# A helical minibinder on a spider Rho GTPase

The starting design is a 78-residue minibinder whose three helices lie against a Rho GTPase from Araneidae, the orb-weaver spiders.

Target sequence: MTTKKEDSCIRNDSNDRKSVKILILGDFGIGKTSIIKTYLELDYTPDDEENIFEEYRARIKYNGNEIDVGLYDSSPGPSAPERRKCYPSDVNTVLICFSIPHHESLKSVYNLWIHEVRAHYGKLMPIFLVGLRSDLRLFKSHIDGSHIHFDFRMVEKSEAEDIYIKYHFHGDYMECSAYDRSSVVNVINEAFFAAMRD

Starting binder: MSFEEKKKKYIENFKKLFKEYVKENPGVDLRILIRMLSELLAYALYGDDYKESSKFMKEVEENLDEILEELKKYLEED

Computed backbone of the complex, before any changes:
């Protein structure tokens, strides 16, 4: 009747983890640096978004401890000469981002980013889908209800949710805006908690 | 339509949208609104040309106070 199941290591030491590294990935120019700087309560400037890779640091309180959090801001191009540094080996969670007004950035998610991330990090990596610039959805009703005309169409939530389901992203599909810090905090917290569970 | 004609039309549309939004949301931070609408304008003008969009937004940031004062006058004209 005796079993040896007590020897299995059930001690997931996420709670003992001293640091978490989150990769924030997507096309160049979609606003990744802006949401990171919003999270950190730093002044953002548009010219800072010319970097293809940068690390930012924060701390998050978790169960009475302060956990060091690294935020990798990564925009590798197809021919980026420093591509390998854009996929650091110490990543615990990946956020794959697109820009809600930029359909091509969503196409990059399912044609390129999800496949590269899975090839590089393996099948157990938690990978979230995040729509940036959700603030622009607020203006759609004003645009549609007025004689004001701009030649563009936003990614609909249903389009993003279809991609989220089809490619088996972790958690729920999330949207945020650099102009709404609480939305950014929610996204970062979800990525953080996914890393702490493992 | 030439790019310059399109730009002039879209700047006018930006002003109208700004005014309508302020009327419906009187507590909005006007500097934040200018930034959000300017990002919309940049996308409408430059699409996926991220370098031109970023250059446009840098000019908006460098001139934000002047833009705000001009738009405040526009709000008062009606």
């Amino acid at each position: 009747m005796t079993t040896k199941k007590e020897d299995s290591c059930i001690r997931n030491d996420s709670n003992d983890r001293k640091s978490v590294k989150i990769l924030i990935l997507g096309d160049f120019g979609i606003g990744k640096t802006s949401i990171i700087k919003t999270y950190l309560e730093l002044d953002y400037t548009p010219d800072d978004e010319e970097n293809i890779f940068e690390e930012y640091r924060a701390r998050i309180k978790y169960n009475g401890n302060e956990i060091d959090v690294g935020l990798y801001d990564s925009s590798p191009g197809p021919s980026a000469p420093e591509r390998r540094k854009c996929y650091p080996s110490d990543v615990n969670t990946v956020l794959i981002c697109f820009s809600i007004p930029h359909h091509e950035s969503l196409k990059s998610v399912y044609n390129l980013w999800i496949h590269e991330v899975r090839a590089h990090y393996g099948k157990l990596m938690p990978i979230f889908l995040v729509g940036l610039r959700s603030d622009l959805r607020l203006f759609k009703s004003h645009i549609d209800g007025s004689h004001i005309h701009f030649d563009f169409r936003m990614v609909e939530k249903s389009e993003a949710e279809d991609i989220y389901i089809k490619y088996h992203f972790h958690g729920d599909y999330m949207e945020c805006s650099a102009y709404d810090r609480s939305s950014v905090v929610n996204v970062i917290n979800e990525a953080f908690f996914a890393a702490m569970r493992d | 339509m030439s790019f310059e004609e399109k730009k002039k039309k879209y700047i006018e549309n930006f002003k109208k949208l700004f005014k309508e939004y302020v009327k419906e949301n009187p507590g909005v931070d006007l500097r934040i609104l200018i930034r959000m609408l300017s990002e919309l304008l940049a996308y409408a003008l430059y699409g996926d040309d991220y370098k031109e969009s970023s250059k446009f937004m840098k000019e908006v940031e460098e001139n934000l106070d002047e833009i705000l004062e001009e738009l405040k006058k526009y709000l008062e004209e009606d």

Helix 1 runs along the target's Phe139 and His142 and the loop carrying Ile148 and Phe150. Helix 2 covers target residues Asp135, Leu136, Phe139 and Tyr179, then reaches toward Pro101 and His102. Helix 3 touches the target at Phe28, Gly29 and Pro46.

All structures and binding effects here are computed, not measured in a laboratory. Each mutant is built on the best design so far, the baseline, and compared with it.

## Helix 2 and its neighbors

In silico, M36R should raise affinity for the target. The binder's Met36 lies against target residues Asp135, Phe139 and Tyr179. Arg36 keeps both aromatic contacts, adds Leu136 and forms a salt bridge with Asp135. Arginine probably suits this spot because its long stem can pack like methionine while its tip pairs with the acid. Although the binder's Arg35 and Glu39 let go of Tyr179, this mutant becomes the baseline.

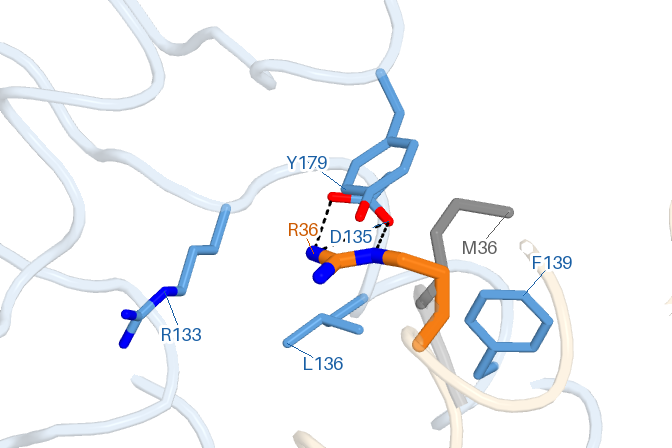
M36R beside the target's Asp135, Leu136, Phe139 and Tyr179, with the old side chain gray, the new one orange and target residues blue. These views use one predicted model apiece and draw its polar contacts as dashes; a bond that most other predictions lack is treated as absent in the text.

The predicted effect of Y10F/Y21T/L33I/Y43I on binding is roughly neutral. On the binder, Phe10 and Ile43 lack the hydroxyls that hydrogen-bonded to the backbones of target Asp151 and Pro101, though Ile43 keeps the tyrosine's packing partners. Thr21 retains target Phe139 but not His142, and Ile33 loses steady contact. New packing elsewhere, including binder Leu37 against target Ile143, may offset these losses. The baseline stays.

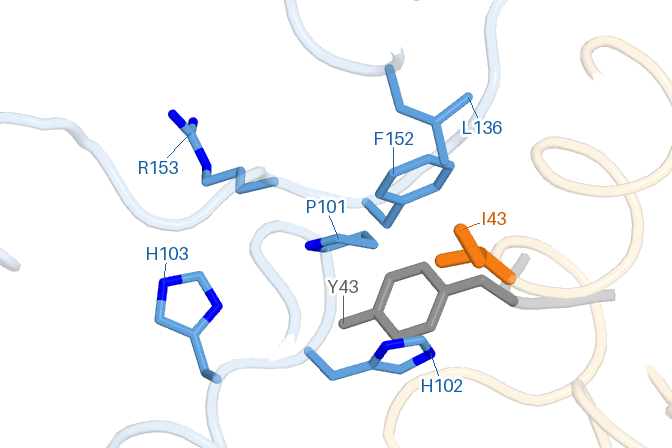
Y43I near the target's Pro101, His102 and Phe152.

## Helix 1 and the target's Ser146–Phe150 loop

Once K9E/N13E/L37M/K72E is adopted, the binder is expected to bind more tightly. Binder position 9, previously without a steady partner, now rests on target Ile148. Glu13 trades the asparagine's hydrogen bond to the backbone of target His149 for one to Ser146, plausibly helped by its longer reach. Met37 sits on target Phe139 as leucine did, and position 72 remains outside the interface. The credit cannot be divided from this mutant alone, and all four substitutions are carried forward.

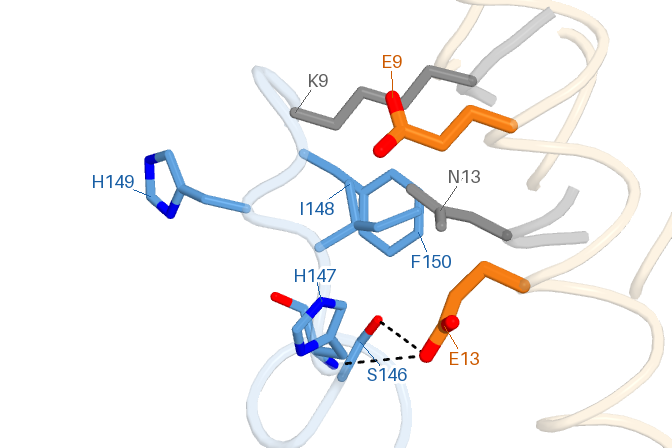
N13E and K9E along the target loop from Ser146 to Phe150.

Y21F/A44V should raise affinity further, according to the modelling. The binder's Phe21 keeps the tyrosine's contacts with target Phe139 and His142. Where Ala44 only grazed target Phe150 and Phe152, the bulkier Val44 settles against both. Better filling of this nonpolar patch is a reasonable explanation, though neither substitution is tested alone. Both enter the baseline.

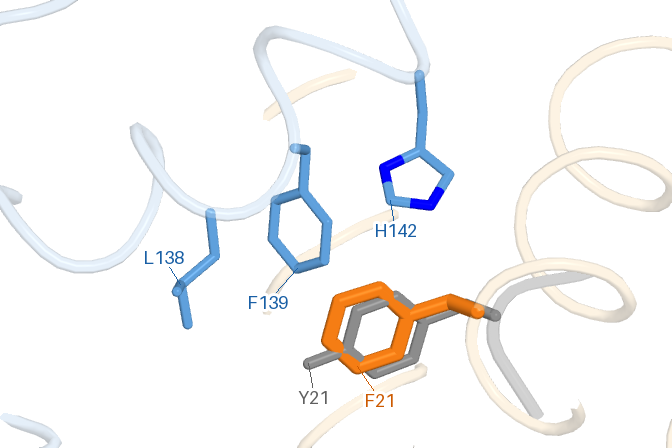
Y21F next to the target's Leu138, Phe139 and His142.

The computed effect of E13N is strongly negative. Restoring the binder's original asparagine preserves packing on target Ile148 and regains Phe150, but gives up the hydrogen bond to Ser146. The binder's Glu9 and Tyr10 also come off Ile148. Because this is a single substitution, it shows that Glu13 matters in this baseline, probably by fixing helix 1 against the loop. The glutamate stays.

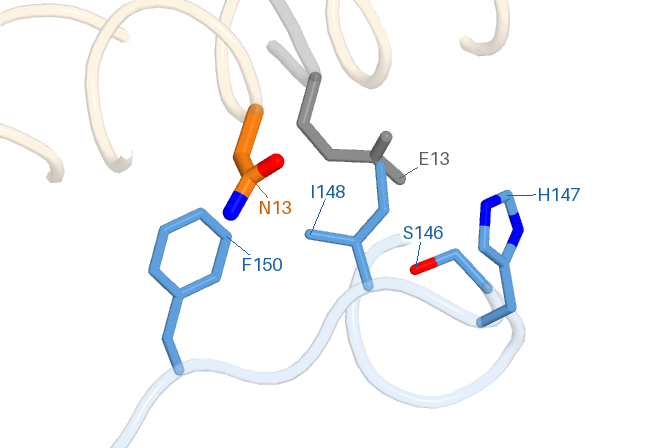
E13N with the target's Ser146, His147, Ile148 and Phe150.

With E13L/E20S/Y50L/E61Q, the binder is predicted to bind far more loosely. Its Leu13 packs on target Ile148 and Phe150 but cannot hydrogen-bond to Ser146. Ser20 gains a hydrogen bond to target His142, while Leu50 only brushes Phe28 and Gly29, and Gln61 has no steady partner. The loss at position 13 echoes E13N, although the other substitutions may contribute. None is kept.

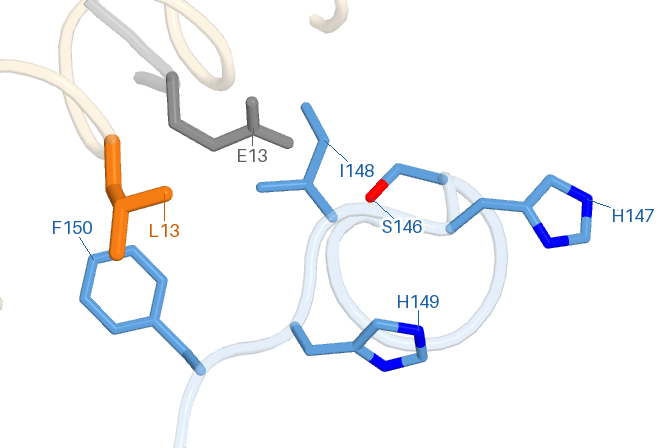
E13L facing target residues Ser146 to Phe150.

## Helix 3 near the target's Pro46

In silico, K58V should sharply lower affinity. The binder's Lys58 has no steady target contact, whereas Val58 touches target Asp47. Elsewhere, the backbone of binder Gly47 loses its hydrogen bond to target His102, which binder Asp48 takes up, and binder Tyr43 leaves target Leu136. Valine is a poor helix former and may disturb how helix 3 sits. Lys58 is retained.

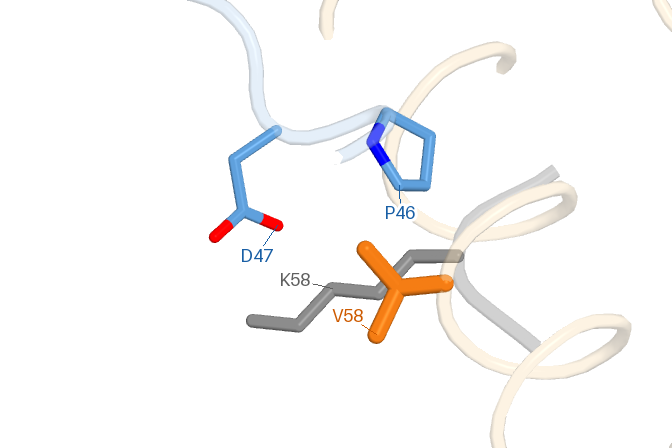
K58V near the target's Pro46 and Asp47.

The effect of K58E on modelled binding is also strongly negative. Glu58 makes no steady target contact, yet the binder's Gly47 and Tyr43 lose the same interactions as before. Glutamate is comfortable in helices, so helix preference cannot account for both mutants. Both remove a positive charge, which may support the binder's fold or complement the acidic target stretch nearby, but the direct contacts do not settle this. The baseline is unchanged.

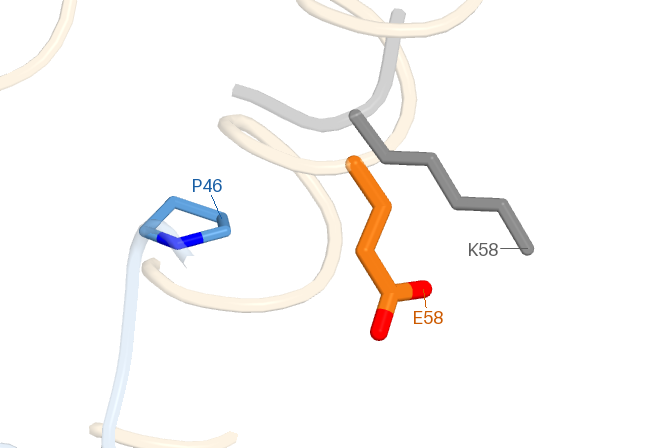
K58E with the target's Pro46.

## The binder's aromatic side chains

Once E9L/E13S/F21Y/Y43H is introduced, predicted binding is far weaker. The mutant has no reliable modelled pose, so only the old contacts can guide us. In the baseline, binder Glu9 and Glu13 hold the target's Ser146–Ile148 stretch, Phe21 meets Phe139 and His142, and Tyr43 hydrogen-bonds to Arg133. Serine and histidine may be too short to stand in at 13 and 43. Tyr21 was tolerated earlier, making it a less obvious suspect. The mutant is dropped.

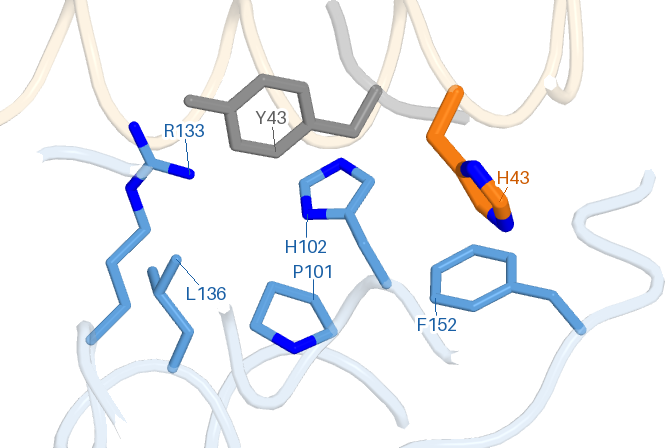
Y43H among the target's Pro101, His102, Arg133, Leu136 and Phe152.

Computationally, E20Y/F21R/Y43W/Y50K should greatly lower affinity. Again, the binder cannot be placed with confidence. Charged side chains replace its rings on target Phe139 and Phe28, a tyrosine replaces the glutamate that skimmed His142, and a larger tryptophan must fit where Tyr43 lay between Pro101, His102, Arg133 and Leu136. Poorer nonpolar packing and crowding are both possible causes. The baseline stands.

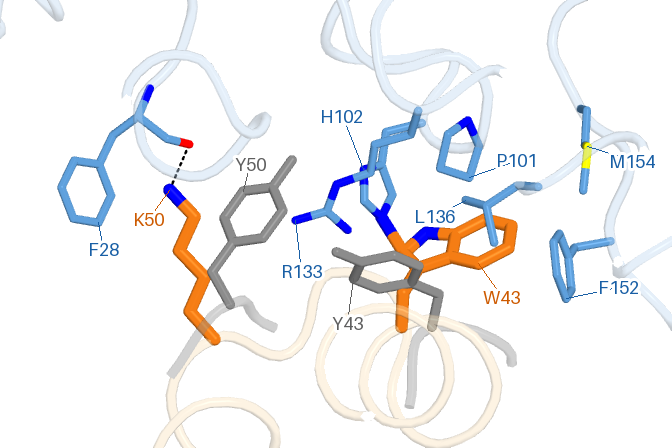
Y43W and Y50K with target residues including Phe28, Pro101, His102 and Arg133.

The predicted effect of F21L/E61V is strongly negative. The binder's Leu21 still touches target Phe139 and His142, and Val61 packs on Pro46, which the glutamate hardly reached. But the pose shifts: binder Arg35 now meets target Ser34 and Tyr44, while binder Glu13 loses Ser146 and Tyr10 loses Phe150. The new contacts seem a poor exchange for helix 1's hold on the loop, and neither substitution is kept.

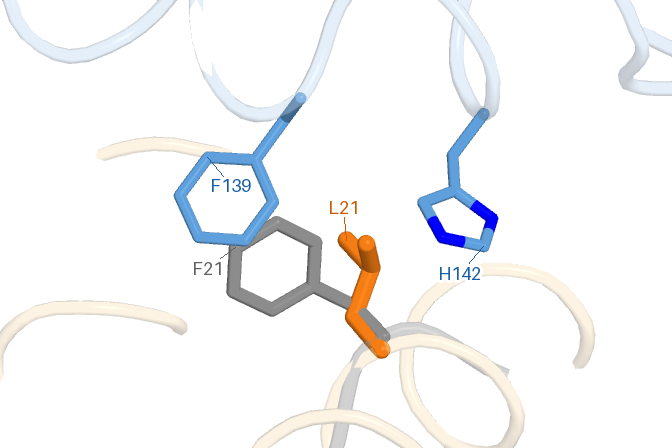
F21L beside the target's Phe139 and His142, with the old binder laid onto the new pose.

With E9L/F21L in place, the binder is expected to bind much more loosely. Its Leu9 rests on target Ile148 as the glutamate did, but Leu21 keeps only Phe139 and loses His142. Binder Arg36 also slips off target Leu136. Both Leu21 mutants fare badly, suggesting that a ring seats this position better. That remains tentative, since leucine is never tested alone and Thr21 appeared in a neutral mutant. The baseline keeps Glu9 and Phe21.

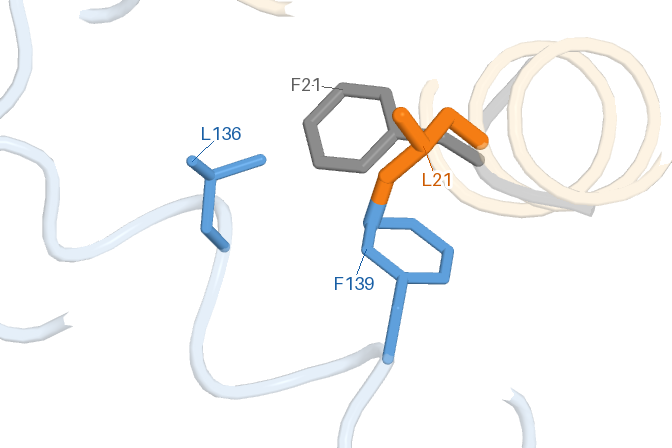
F21L near the target's Leu136 and Phe139, with the old binder laid onto the new pose.

## Around the target's Asp135 and Leu136

In silico, R36Q/Y50F should lower affinity. The binder's Gln36 keeps target Phe139 and Tyr179, but offers Asp135 a neutral hydrogen bond in place of a salt bridge. Phe50 preserves the contacts with target Phe28 and Gly29, while binder Tyr43 loses Arg133 and Leu136. Together with M36R, this suggests that positive charge is useful at 36, though Y50F may share in the decline. Neither is adopted.

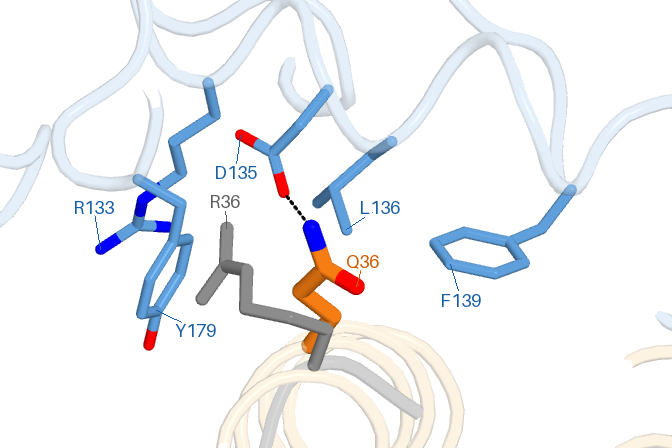
R36Q with the target's Arg133, Asp135, Leu136, Phe139 and Tyr179.

The computed effect of F14Y/L40M is strongly negative, and no dependable pose emerges. In the baseline, binder Phe14 lies on target Ile143 and Phe150, and Leu40 nestles among Leu136, Phe139, Ile143, Phe152 and Met154. An added hydroxyl or a longer, unbranched chain could each upset this close nonpolar fit. Both original residues stay.

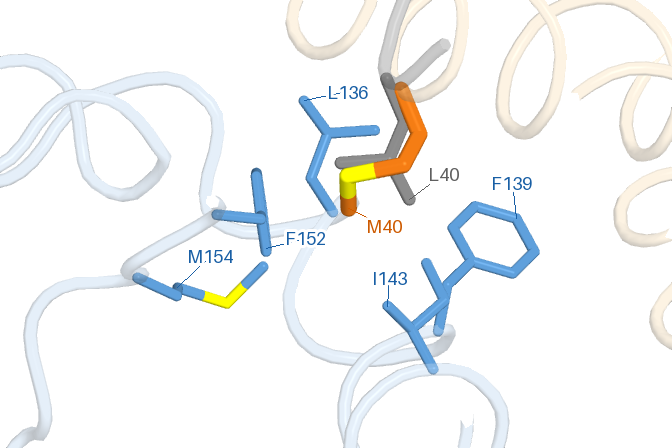
L40M surrounded by the target's Leu136, Phe139, Ile143, Phe152 and Met154.

## The flanks of the interface

Once E9K/E13N restores two starting residues, the binder is predicted to bind far more loosely. Its Lys9 has no steady partner, and Asn13 packs on target Ile148 and Phe150 without reaching Ser146. E13N alone already caused a large drop, so this says little about position 9 itself. Both glutamates are retained.

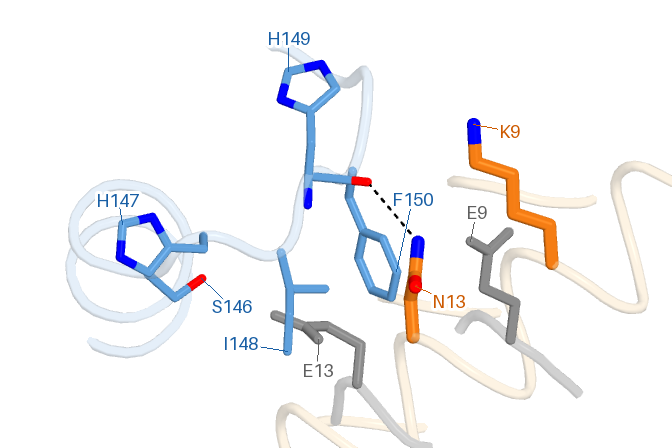
E13N and E9K beside the target's Ser146–Phe150 loop.

E61P should greatly lower affinity in silico. The binder's Glu61 only skims target Pro46, and Pro61 makes no steady contact. Proline lacks the backbone NH that a helix needs, so it may distort helix 3. That would fit the distant losses, as binder Leu40, Tyr43 and Gly47 part from target Met154, Arg133 and His102, respectively. Glu61 stays.

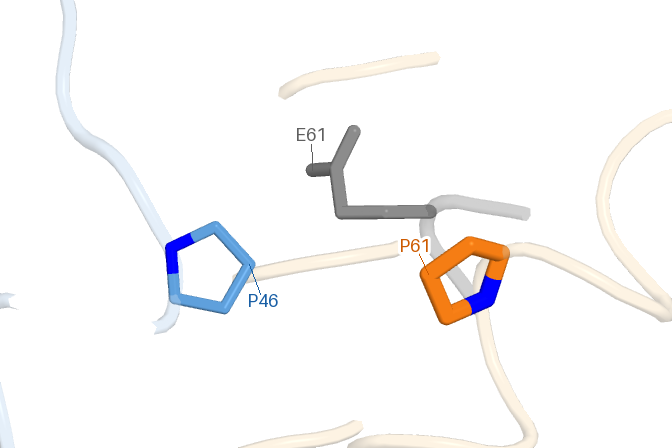
E61P near the target's Pro46.

## What this target wants from a binder

The best design overall carries K9E/N13E/Y21F/M36R/L37M/A44V/K72E. It is predicted to bind far better than the starting design, with a confidently modelled interface.

Final binder: MSFEEKKKEYIEEFKKLFKEFVKENPGVDLRILIRRMSELLAYVLYGDDYKESSKFMKEVEENLDEILEELEKYLEED

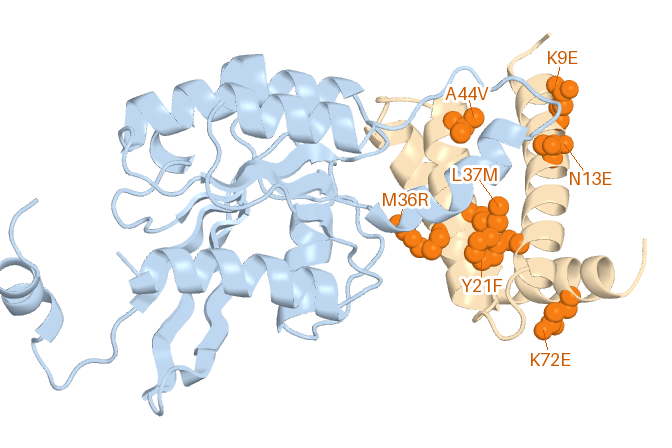
The final complex, with the target pale blue, the binder pale orange and side chains that differ from the start as orange spheres.

The predictions favor a nonpolar center held by well-placed polar groups. Binder Phe14, Phe21, Met37, Leu40 and Val44 cover the target's hydrophobic surface from Leu136 and Phe139 to Phe150 and Phe152. The best-supported individual choices are arginine at binder position 36, paired with target Asp135, and glutamate at 13, reaching target Ser146.

At the margins, the favored design has binder Glu9 and Tyr10 on target Ile148, Glu39 and Tyr43 engaging target Arg133, and a ring at 50 against target Phe28. Support for these is less direct, since none is varied alone.

The predictions argue against losing the Ser146 hydrogen bond, removing the charge at binder position 36 or, more tentatively, putting leucine at 21 or altering the Phe14 and Leu40 pair. They also favor keeping the binder's Lys58 and avoiding proline at 61, even though those positions make little or no contact with the target.